The target is the histidine-containing phosphotransfer protein of Papaver nudicaule.

Target sequence: MADASILKHELADLVAKNFKDGILGNQYKLIQNLRSDDAWFIVVALKMFCNDTEQRFREIDEKHMKPYMDITAIPIYVELIKGSSLCVGSDKLTEACRGFMRNSYTNNILGCQKAMTVLIREFNRVKDVFQKIIELERGINILSGAGPEPAPPAYNI

Starting antibody Fv, with heavy (HC) and light (LC) chains each numbered sequentially: VH: EVQLVESGGGLVQPGRSLRLSCAASGFTSILDSMHWVRQVPGKGLEWVSGIIGLRDVTGYVKSVKGRFTISRDNAKNSLYLQMNSLRAEDTALYYCVKNELNVYTGENSESWGQGTLVTVSS VL: DIQMTQSPSTLSASVGDRVTITCRASQSISDDLAWYQQKPGKAPKFLIYKASTLQRGTPSRFSGSGDGTEFSLTISSLQPDDFATYYCLEYDSLPVTFGQGTKVEIK

This is the structural model for those sequences.
């Protein structure tokens, strides 16, 4: 029977690298520690973050990045992304959101444009990291005999 | 002002392929969108395809979906339209269109190229 | 997909006339409507977006109105330069849709 120790080692290395690089911060370590109470907690939390943030970008693109855009509509979505990013400890993305908000507050449209590029890059980067973490955590849970992965919470009522 | 120059039009038989190009002056920003619009001589305008949004959402008019592919290369400031399985009804003048947000005034602007003629005939 | 219907298809007018062109959407597009002017042999010229916002350089005699499904373009006093074909465009979502056009001709 395959042992989970290889996957646990890969997971530890992946997290340590991204913590050292500043992509993940202390809040990530705190939510990772909740895994001891629920084997699926981290998987569900990271999937919710990625899915919610993807939805916010879809809404920006579909509602506000039409041929004639309204830059003033975007700050609400960036605040939502910042809040989610804080909750999962994605520190580079959180700082990118803060950068956008500083430029938005001062009505610096050029600064907002540049900050949005950084924000998207940092989201793509941390999303790739979280997808790898989710895959490793699933593998560990399966090999360790955890029950089936729970369905996503019912969010829209 | 942005300058747009289309190329790649020509005469081609039905079922064949063409690739249109549009070279844009200046920078391509994450806030910009680019589109192809076509017009049969003496007829109205038809939007064909566009790339919009922070993450390059693409769209197509129903008659070309699955046959045409829009793409852009930000390093070259270029927009492309790959046209496969061409039909006689695809015959038109094809315009490149760019929408921009002026980062100093917050005003939207739109630039059109001169068009490149595509003729699909036996 | 959204259908855009312009009326009239052709309009005969004299210099100085007040001209109104209408455009109707098959479903609500809020105010995501643009107007274009095109002269023969030329690329279309962008005039108005968000139903009523004039593009920089659009003469003040042009105005747009409407919201939801009904829109109009008005030229308050027609000038010789205004004889052209006019198109509306909905851009509420992809795919975007042009109206069929309204030709404004000399009476």
């Amino acid at each position: 029977m395959a042992d989970a120790s290889i996957l646990k080692h890969e997971l530890a290395d992946l997290v340590a690298k991204n913590f050292k690089d500043g992509i993940l911060g202390n809040q990530y370590k705190l939510i990772q520690n909740l895994r001891s109470d629920d084997a699926w907690f981290i998987v569900v939390a990271l999937k919710m973050f990625c899915n919610d943030t993807e939805q916010r970008f879809r809404e920006i693109d579909e509602k506000h990045m039409k041929p004639y855009m309204d830059i003033t509509a975007i700050p609400i979505y960036v605040e939502l992304i910042k809040g989610s990013s804080l909750c999962v400890g994605s520190d580079k993305l959180t700082e990118a959101c803060r950068g956008f908000m500083r430029n938005s507050y001062t009505n610096n449209i050029l600064g907002c444009q540049k900050a949005m590029t950084v924000l998207i890059r940092e989201f793509n980067r941390v999303k790739d990291v979280f997808q790898k973490i989710i895959e490793l955590e699933r593998g560990i849970n399966i090999l360790s005999g955890a029950g089936p992965e729970p369905a996503p919470p019912a969010y829209n009522i | 002002e942005v300058q747009l120059v289309e190329s790649g039009g020509g005469l081609v038989q039905p079922g064949r392929s063409l690739r249109l190009s549009c070279a844009a002056s200046g920078f391509t920003s994450i806030l910009d969108s680019m589109h192809w619009v076509r017009q049969v001589p003496g007829k109205g305008l038809e939007w064909v395809s566009g790339i919009i949004g922070l993450r390059d959402v693409t769209g197509y008019v129903k008659s070309v979906k699955g046959r045409f592919t829009i793409s852009r290369d930000n390093a070259k400031n270029s927009l492309y339209l790959q046209m496969n399985s061409l039909r006689a009804e695809d015959t038109a003048l094809y315009y490149c269109v760019k929408n921009e947000l002026n980062v100093y005034t917050g005003e939207n602007s739109e630039s059109w190229g001169q068009g490149t003629l595509v003729t699909v005939s036996s | 997909d959204i259908q855009m219907t312009q009326s009239p298809s052709t309009l005969s007018a004299s210099v100085g006339d007040r001209v109104t062109i209408t455009c109707r959407a098959s479903q609500s597009i809020s105010d995501d409507l643009a107007w274009y002017q095109q002269k023969p042999g030329k690329a279309p010229k962008f005039l108005i977006y968000k139903a009523s916002t004039l593009q920089r350089g659009t003469p003040s005699r042009f105005s747009g109105s409407g919201d939801g499904t009904e829109f109009s373009l008005t030229i308050s006093s027609l000038q010789p330069d205004d004889f052209a074909t006019y198109y509306c465009l909905e851009y509420d979502s992809l795919p975007v849709t042009f109206g069929q056009g309204t030709k404004v001709e000399i009476k």

All structures and outcomes here are computed predictions, not measurements.

What happens when HC Ile52Ser is paired with HC Arg55Lys? In CDR-H2, the isoleucine grazes target Asp61, Met65 and Lys66, while the arginine salt-bridges Glu54 and lies against Phe57 and Ile120.

Result: Predicted binding is about the same, so the starting design remains the parent. The pose shifts, HC Ser52 hydrogen-bonds to target Asp61, and the lysine keeps the salt bridge but sits near target Lys127, a like charge. Gains and losses may cancel.

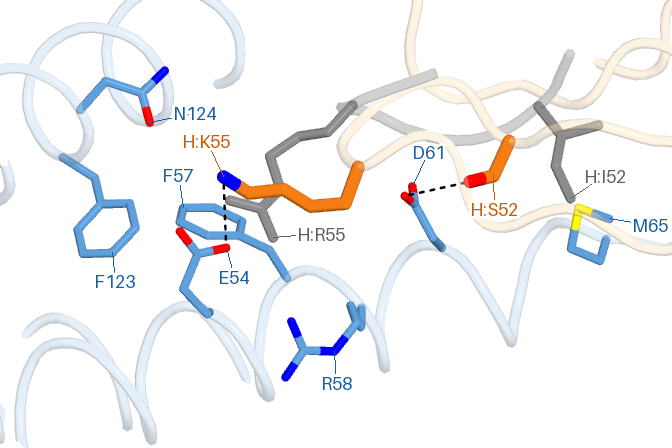
HC Arg55Lys and Ile52Ser near target Glu54, Phe57 and Asp61, with old side chains gray, new ones orange and target residues blue. Throughout, dashed lines are the polar contacts of just the one model drawn; only those that persist from model to model count as bonds in the text.

How does HC Leu31Pro fare with LC Asp92Ser? The CDR-H1 leucine contacts target Met65, Met69, Ile71 and Gln113; the CDR-L3 aspartate holds target Lys66 by a salt bridge and a backbone hydrogen bond.

Result: Predicted binding is far weaker, with no reliable pose. Proline may distort the loop and serine removes a charge, but their effects cannot be separated.

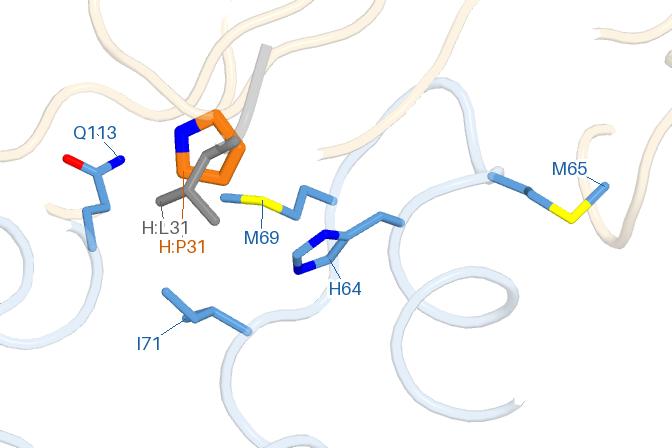
HC Leu31Pro beside target Met65, Met69, Ile71 and Gln113.

What about HC Asn108Gln alone? This CDR-H3 asparagine rests on target Tyr68 and hydrogen-bonds to the Met69 backbone.

Result: The design is expected to be a much weaker binder. It cannot be placed with confidence, so no contacts explain the cost of one extra methylene.

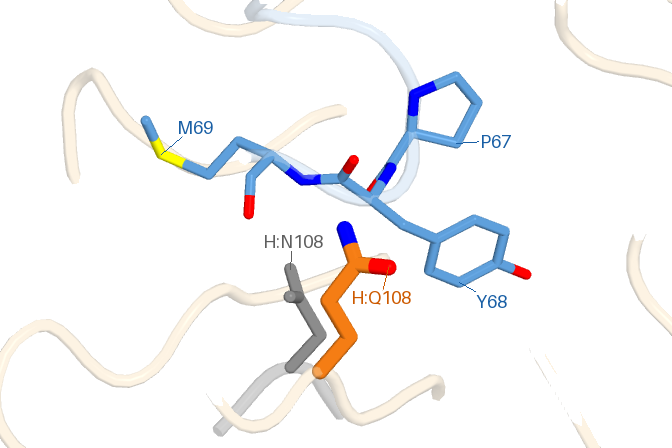
HC Asn108Gln, overlaid on the parent's pose, near target Pro67, Tyr68 and Met69.

And if HC Asn108Gln comes with HC Arg55Lys? This alters both the contact with target Tyr68 and Met69 and the one with Glu54, Phe57 and Ile120.

Result: Again predicted binding is far weaker and the pose uncertain. Lysine does not appear to compensate for the glutamine.

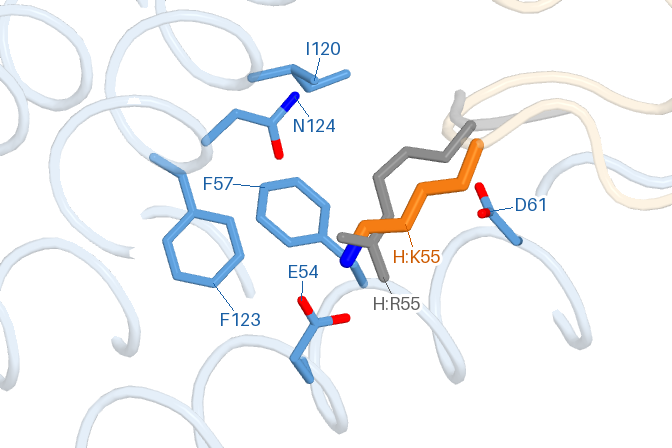
HC Arg55Lys, overlaid on the parent's pose, near target Glu54, Phe57 and Ile120.

What if HC Asn108Gln, beside target Tyr68 and Met69, comes with HC Ile52Ser, replacing the isoleucine that skims target Asp61, Met65 and Lys66?

Result: Predicted binding is stronger, and this design becomes the parent. HC Ser52 hydrogen-bonds to target Asp61 and touches Met65, while HC Gln108 keeps the asparagine's contacts. The pose shifts, bringing HC Ile30 against target Gln113, Met116 and Thr117. Only the serine separates this design from glutamine alone, so its hydrogen bond plausibly supports a pose that accommodates the longer side chain.

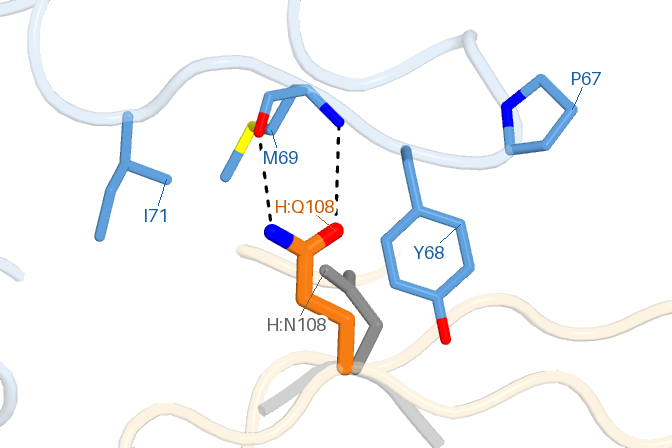
HC Asn108Gln beside target Pro67, Tyr68, Met69 and Ile71.

What does HC Thr58Ile do? This CDR-H2 threonine only brushes target Met65.

Result: Predicted binding is much weaker. The isoleucine finds no lasting contact, the pose moves, and HC Ile30 loses its new packing. The threonine may matter indirectly, by shaping the loop.

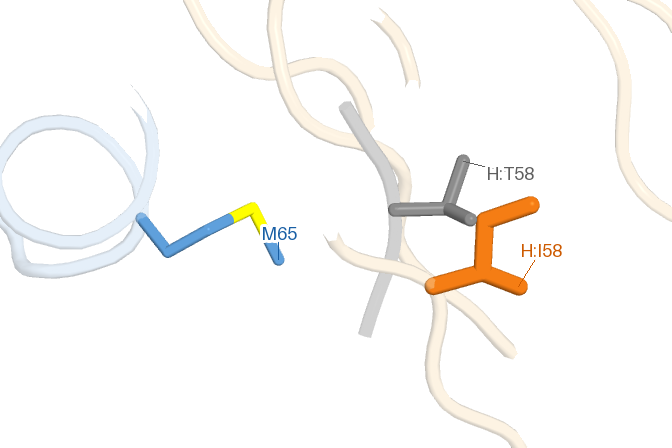
HC Thr58Ile near target Met65.

How does the interface respond to HC Leu31Lys? In the parent, the leucine lies against target His64 and Gln113.

Result: This design is expected to be a stronger binder and takes over as parent. The lysine stays against target Gln113 and adds a hydrogen bond to Thr117, although HC Ser29 and Ile30 lose contacts. A long chain with a polar tip seems to suit this polar patch of helix.

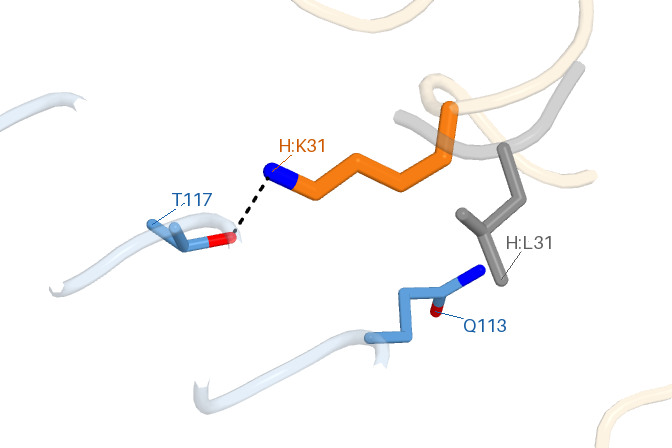
HC Leu31Lys near target Gln113 and Thr117, with the old binder overlaid on the new pose.

What follows from HC Arg55Lys with LC Tyr91Asp? The arginine now salt-bridges both target Glu54 and Asp61, and the CDR-L3 tyrosine covers target Lys66, Pro67 and Tyr68.

Result: Predicted binding is far weaker, and no dependable pose emerges. Trading a broad ring for a small acid probably costs packing, but the lysine could also be responsible.

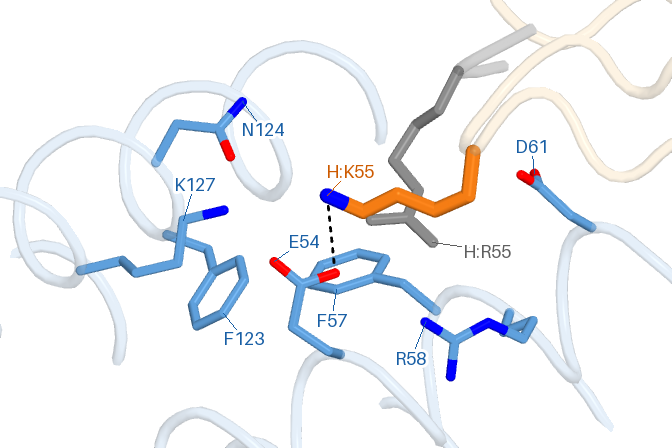
HC Arg55Lys among target Glu54, Phe57, Arg58 and Asp61.

What about HC Val103Pro with HC Glu110Gln, both in CDR-H3? The valine contacts target Ile109 and Leu110, sharing a backbone hydrogen bond with the latter; the glutamate hardly reaches target Pro67.

Result: Predicted binding is stronger, and both substitutions pass into the parent. Proline keeps the bond and packing with target Leu110, the glutamine stays marginal, and HC Asn99 gains a hydrogen bond to the target Met65 backbone. A stiffer loop or the removed charge might help; neither is tested alone.

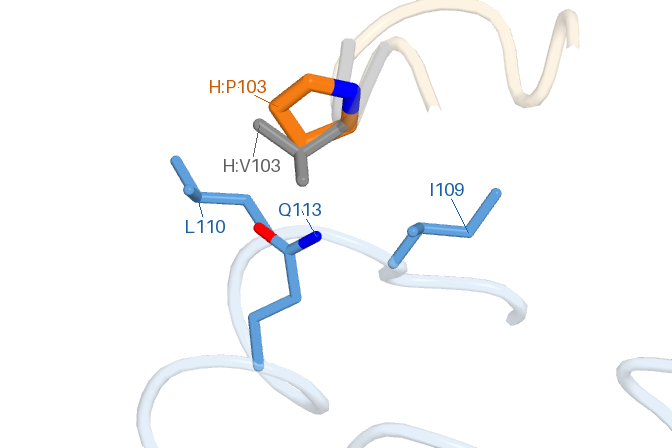
HC Val103Pro beside target Ile109, Leu110 and Gln113.

How does HC Arg55Lys do alongside LC Val96Tyr? The arginine pairs with target Glu54 and Asp61, whereas the CDR-L3 valine has no consistent target contact.

Result: The design is expected to be a weaker binder. The tyrosine reaches target Pro67, and the lysine still touches Phe57 and Ile120 but forms neither salt bridge. That loss probably outweighs the added packing.

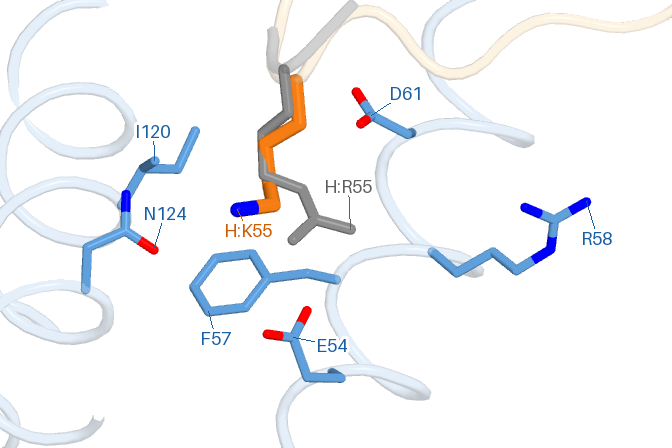
HC Arg55Lys near target Glu54, Phe57, Asp61 and Ile120.

What does HC Arg55Lys do by itself, given the arginine's contacts with target Glu54, Phe57, Asp61 and Ile120?

Result: Predicted binding is far weaker, which suggests that LC Tyr96 softens the loss in the previous design. The lysine merely grazes target Asp61. Arginine's broad guanidinium can span two acids, which may explain why lysine is tolerated only in the first design, where it replaces a single salt bridge and arrives with HC Ser52.

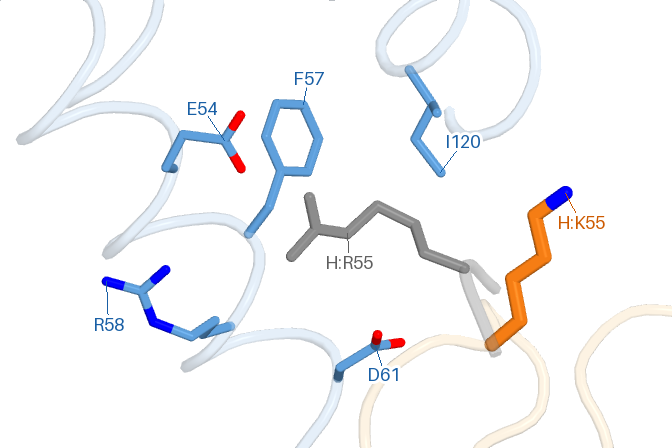
HC Arg55Lys with target Glu54, Phe57, Arg58, Asp61 and Ile120.

What comes of HC Lys31Phe plus HC Arg55Thr? The lysine touches target Gln113 and bonds to Thr117, while the arginine bridges target Glu54 and Asp61.

Result: This is expected to be a much weaker binder. Phenylalanine nestles among target His64, Ile74, Cys112, Gln113 and Met116, but threonine offers only a hydrogen bond to Asp61. The missing salt bridges are a likely cause, though the ring's own effect is unknown.

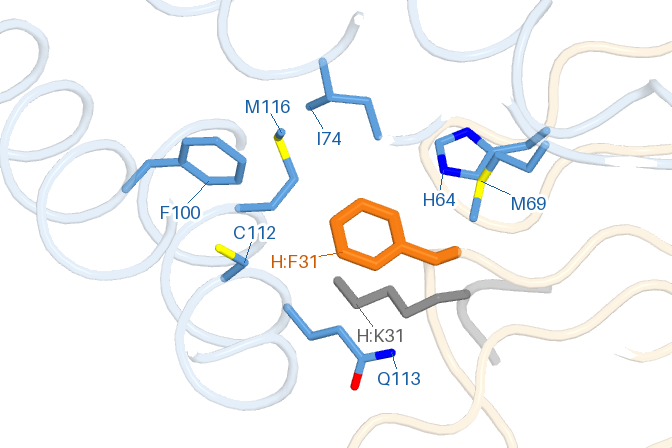
HC Lys31Phe near target His64, Ile74, Gln113 and Met116, with the old binder overlaid on the new pose.

Where do HC Ser33Val and LC Asp32Tyr lead? The CDR-H1 serine bonds to the target His64 backbone and touches Met65; the CDR-L1 aspartate has no stable target partner in this parent.

Result: Predicted binding is much weaker. Valine lies against target His64 and Met65 without the hydrogen bond, and tyrosine bonds to target Asp70. HC Lys31 also loses its bond to target Thr117. Removing the serine hydroxyl may unsettle nearby polar contacts, although either substitution could contribute.

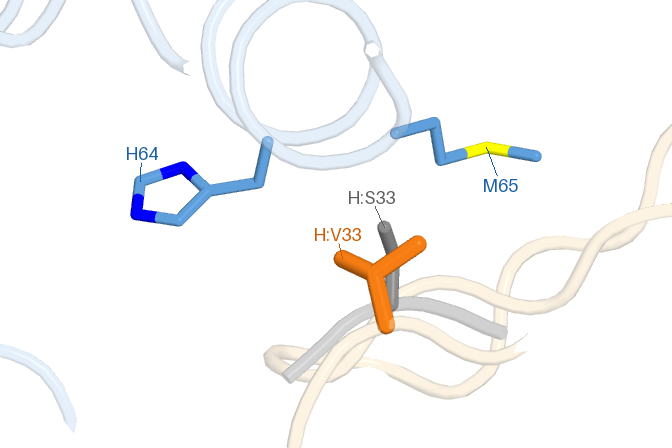
HC Ser33Val beside target His64 and Met65.

What is the effect of HC Ser52Lys with HC Gly59Arg in CDR-H2? The serine bonds to target Asp61 and rests on Met65, which the glycine scarcely meets.

Result: Predicted binding is weaker, even though the lysine salt-bridges target Asp61 and bonds to His64, and the arginine salt-bridges Glu62. HC Leu54 loses target Ile60 and Asp61, and HC Lys31 loses target Thr117, so the added bulk may displace established contacts.

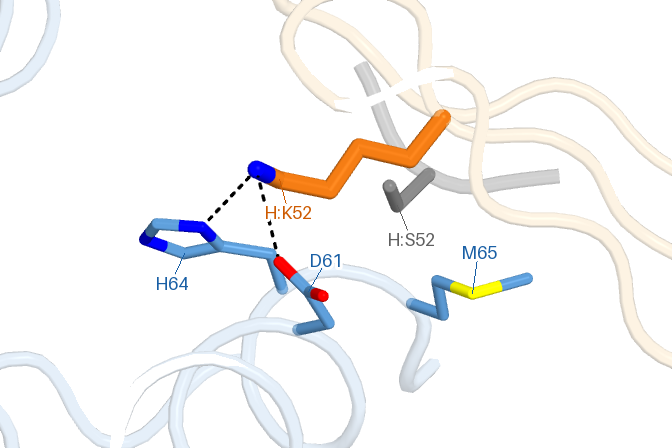
HC Ser52Lys beside target Asp61, His64 and Met65.

The best design overall carries HC Leu31Lys, Ile52Ser, Val103Pro, Asn108Gln and Glu110Gln, with the LC unchanged. It has a confidently modelled interface and is expected to be a far stronger binder than the starting design.

Final sequence: VH: EVQLVESGGGLVQPGRSLRLSCAASGFTSIKDSMHWVRQVPGKGLEWVSGISGLRDVTGYVKSVKGRFTISRDNAKNSLYLQMNSLRAEDTALYYCVKNELNPYTGEQSQSWGQGTLVTVSS VL: DIQMTQSPSTLSASVGDRVTITCRASQSISDDLAWYQQKPGKAPKFLIYKASTLQRGTPSRFSGSGDGTEFSLTISSLQPDDFATYYCLEYDSLPVTFGQGTKVEIK

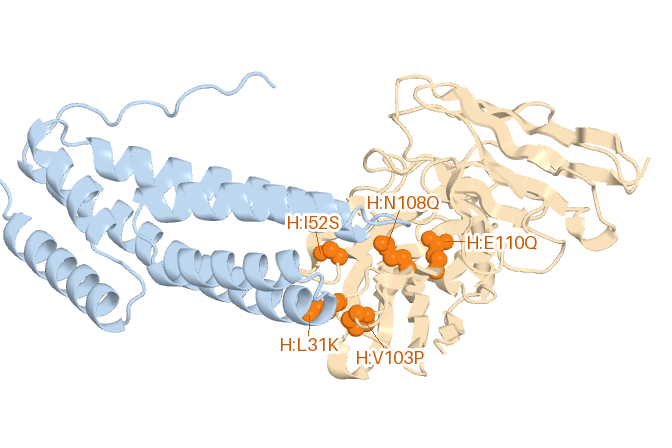
The final complex, with the target pale blue, the binder pale orange and the substituted side chains as orange spheres.

Against this target, the predictions favor arginine at HC 55 to span target Glu54 and Asp61, a small hydrogen-bonding serine at HC 52, and lysine at HC 31 to reach target Thr117. HC Ser33, His35, Asn99 and Gln108 supply polar groups to the target backbone between His64 and Met69, though the glutamine is favored only alongside HC Ser52. Aromatic LC Tyr49 and Tyr91 cover target Tyr68, nonpolar HC Leu54 meets target Ile60 and Met116, and HC Pro103, introduced together with HC Gln110, sits on target Leu110.

The predictions disfavor lysine at HC 55 once the arginine spans both acids, and isoleucine at HC 58. Paired substitutions also cast doubt on proline at HC 31, valine at HC 33, threonine at HC 55, an acid at LC 91, and bulky cations at HC 52 and 59. New contacts tend not to improve predicted binding when they come at the expense of the salt bridges and hydrogen bonds of this final interface.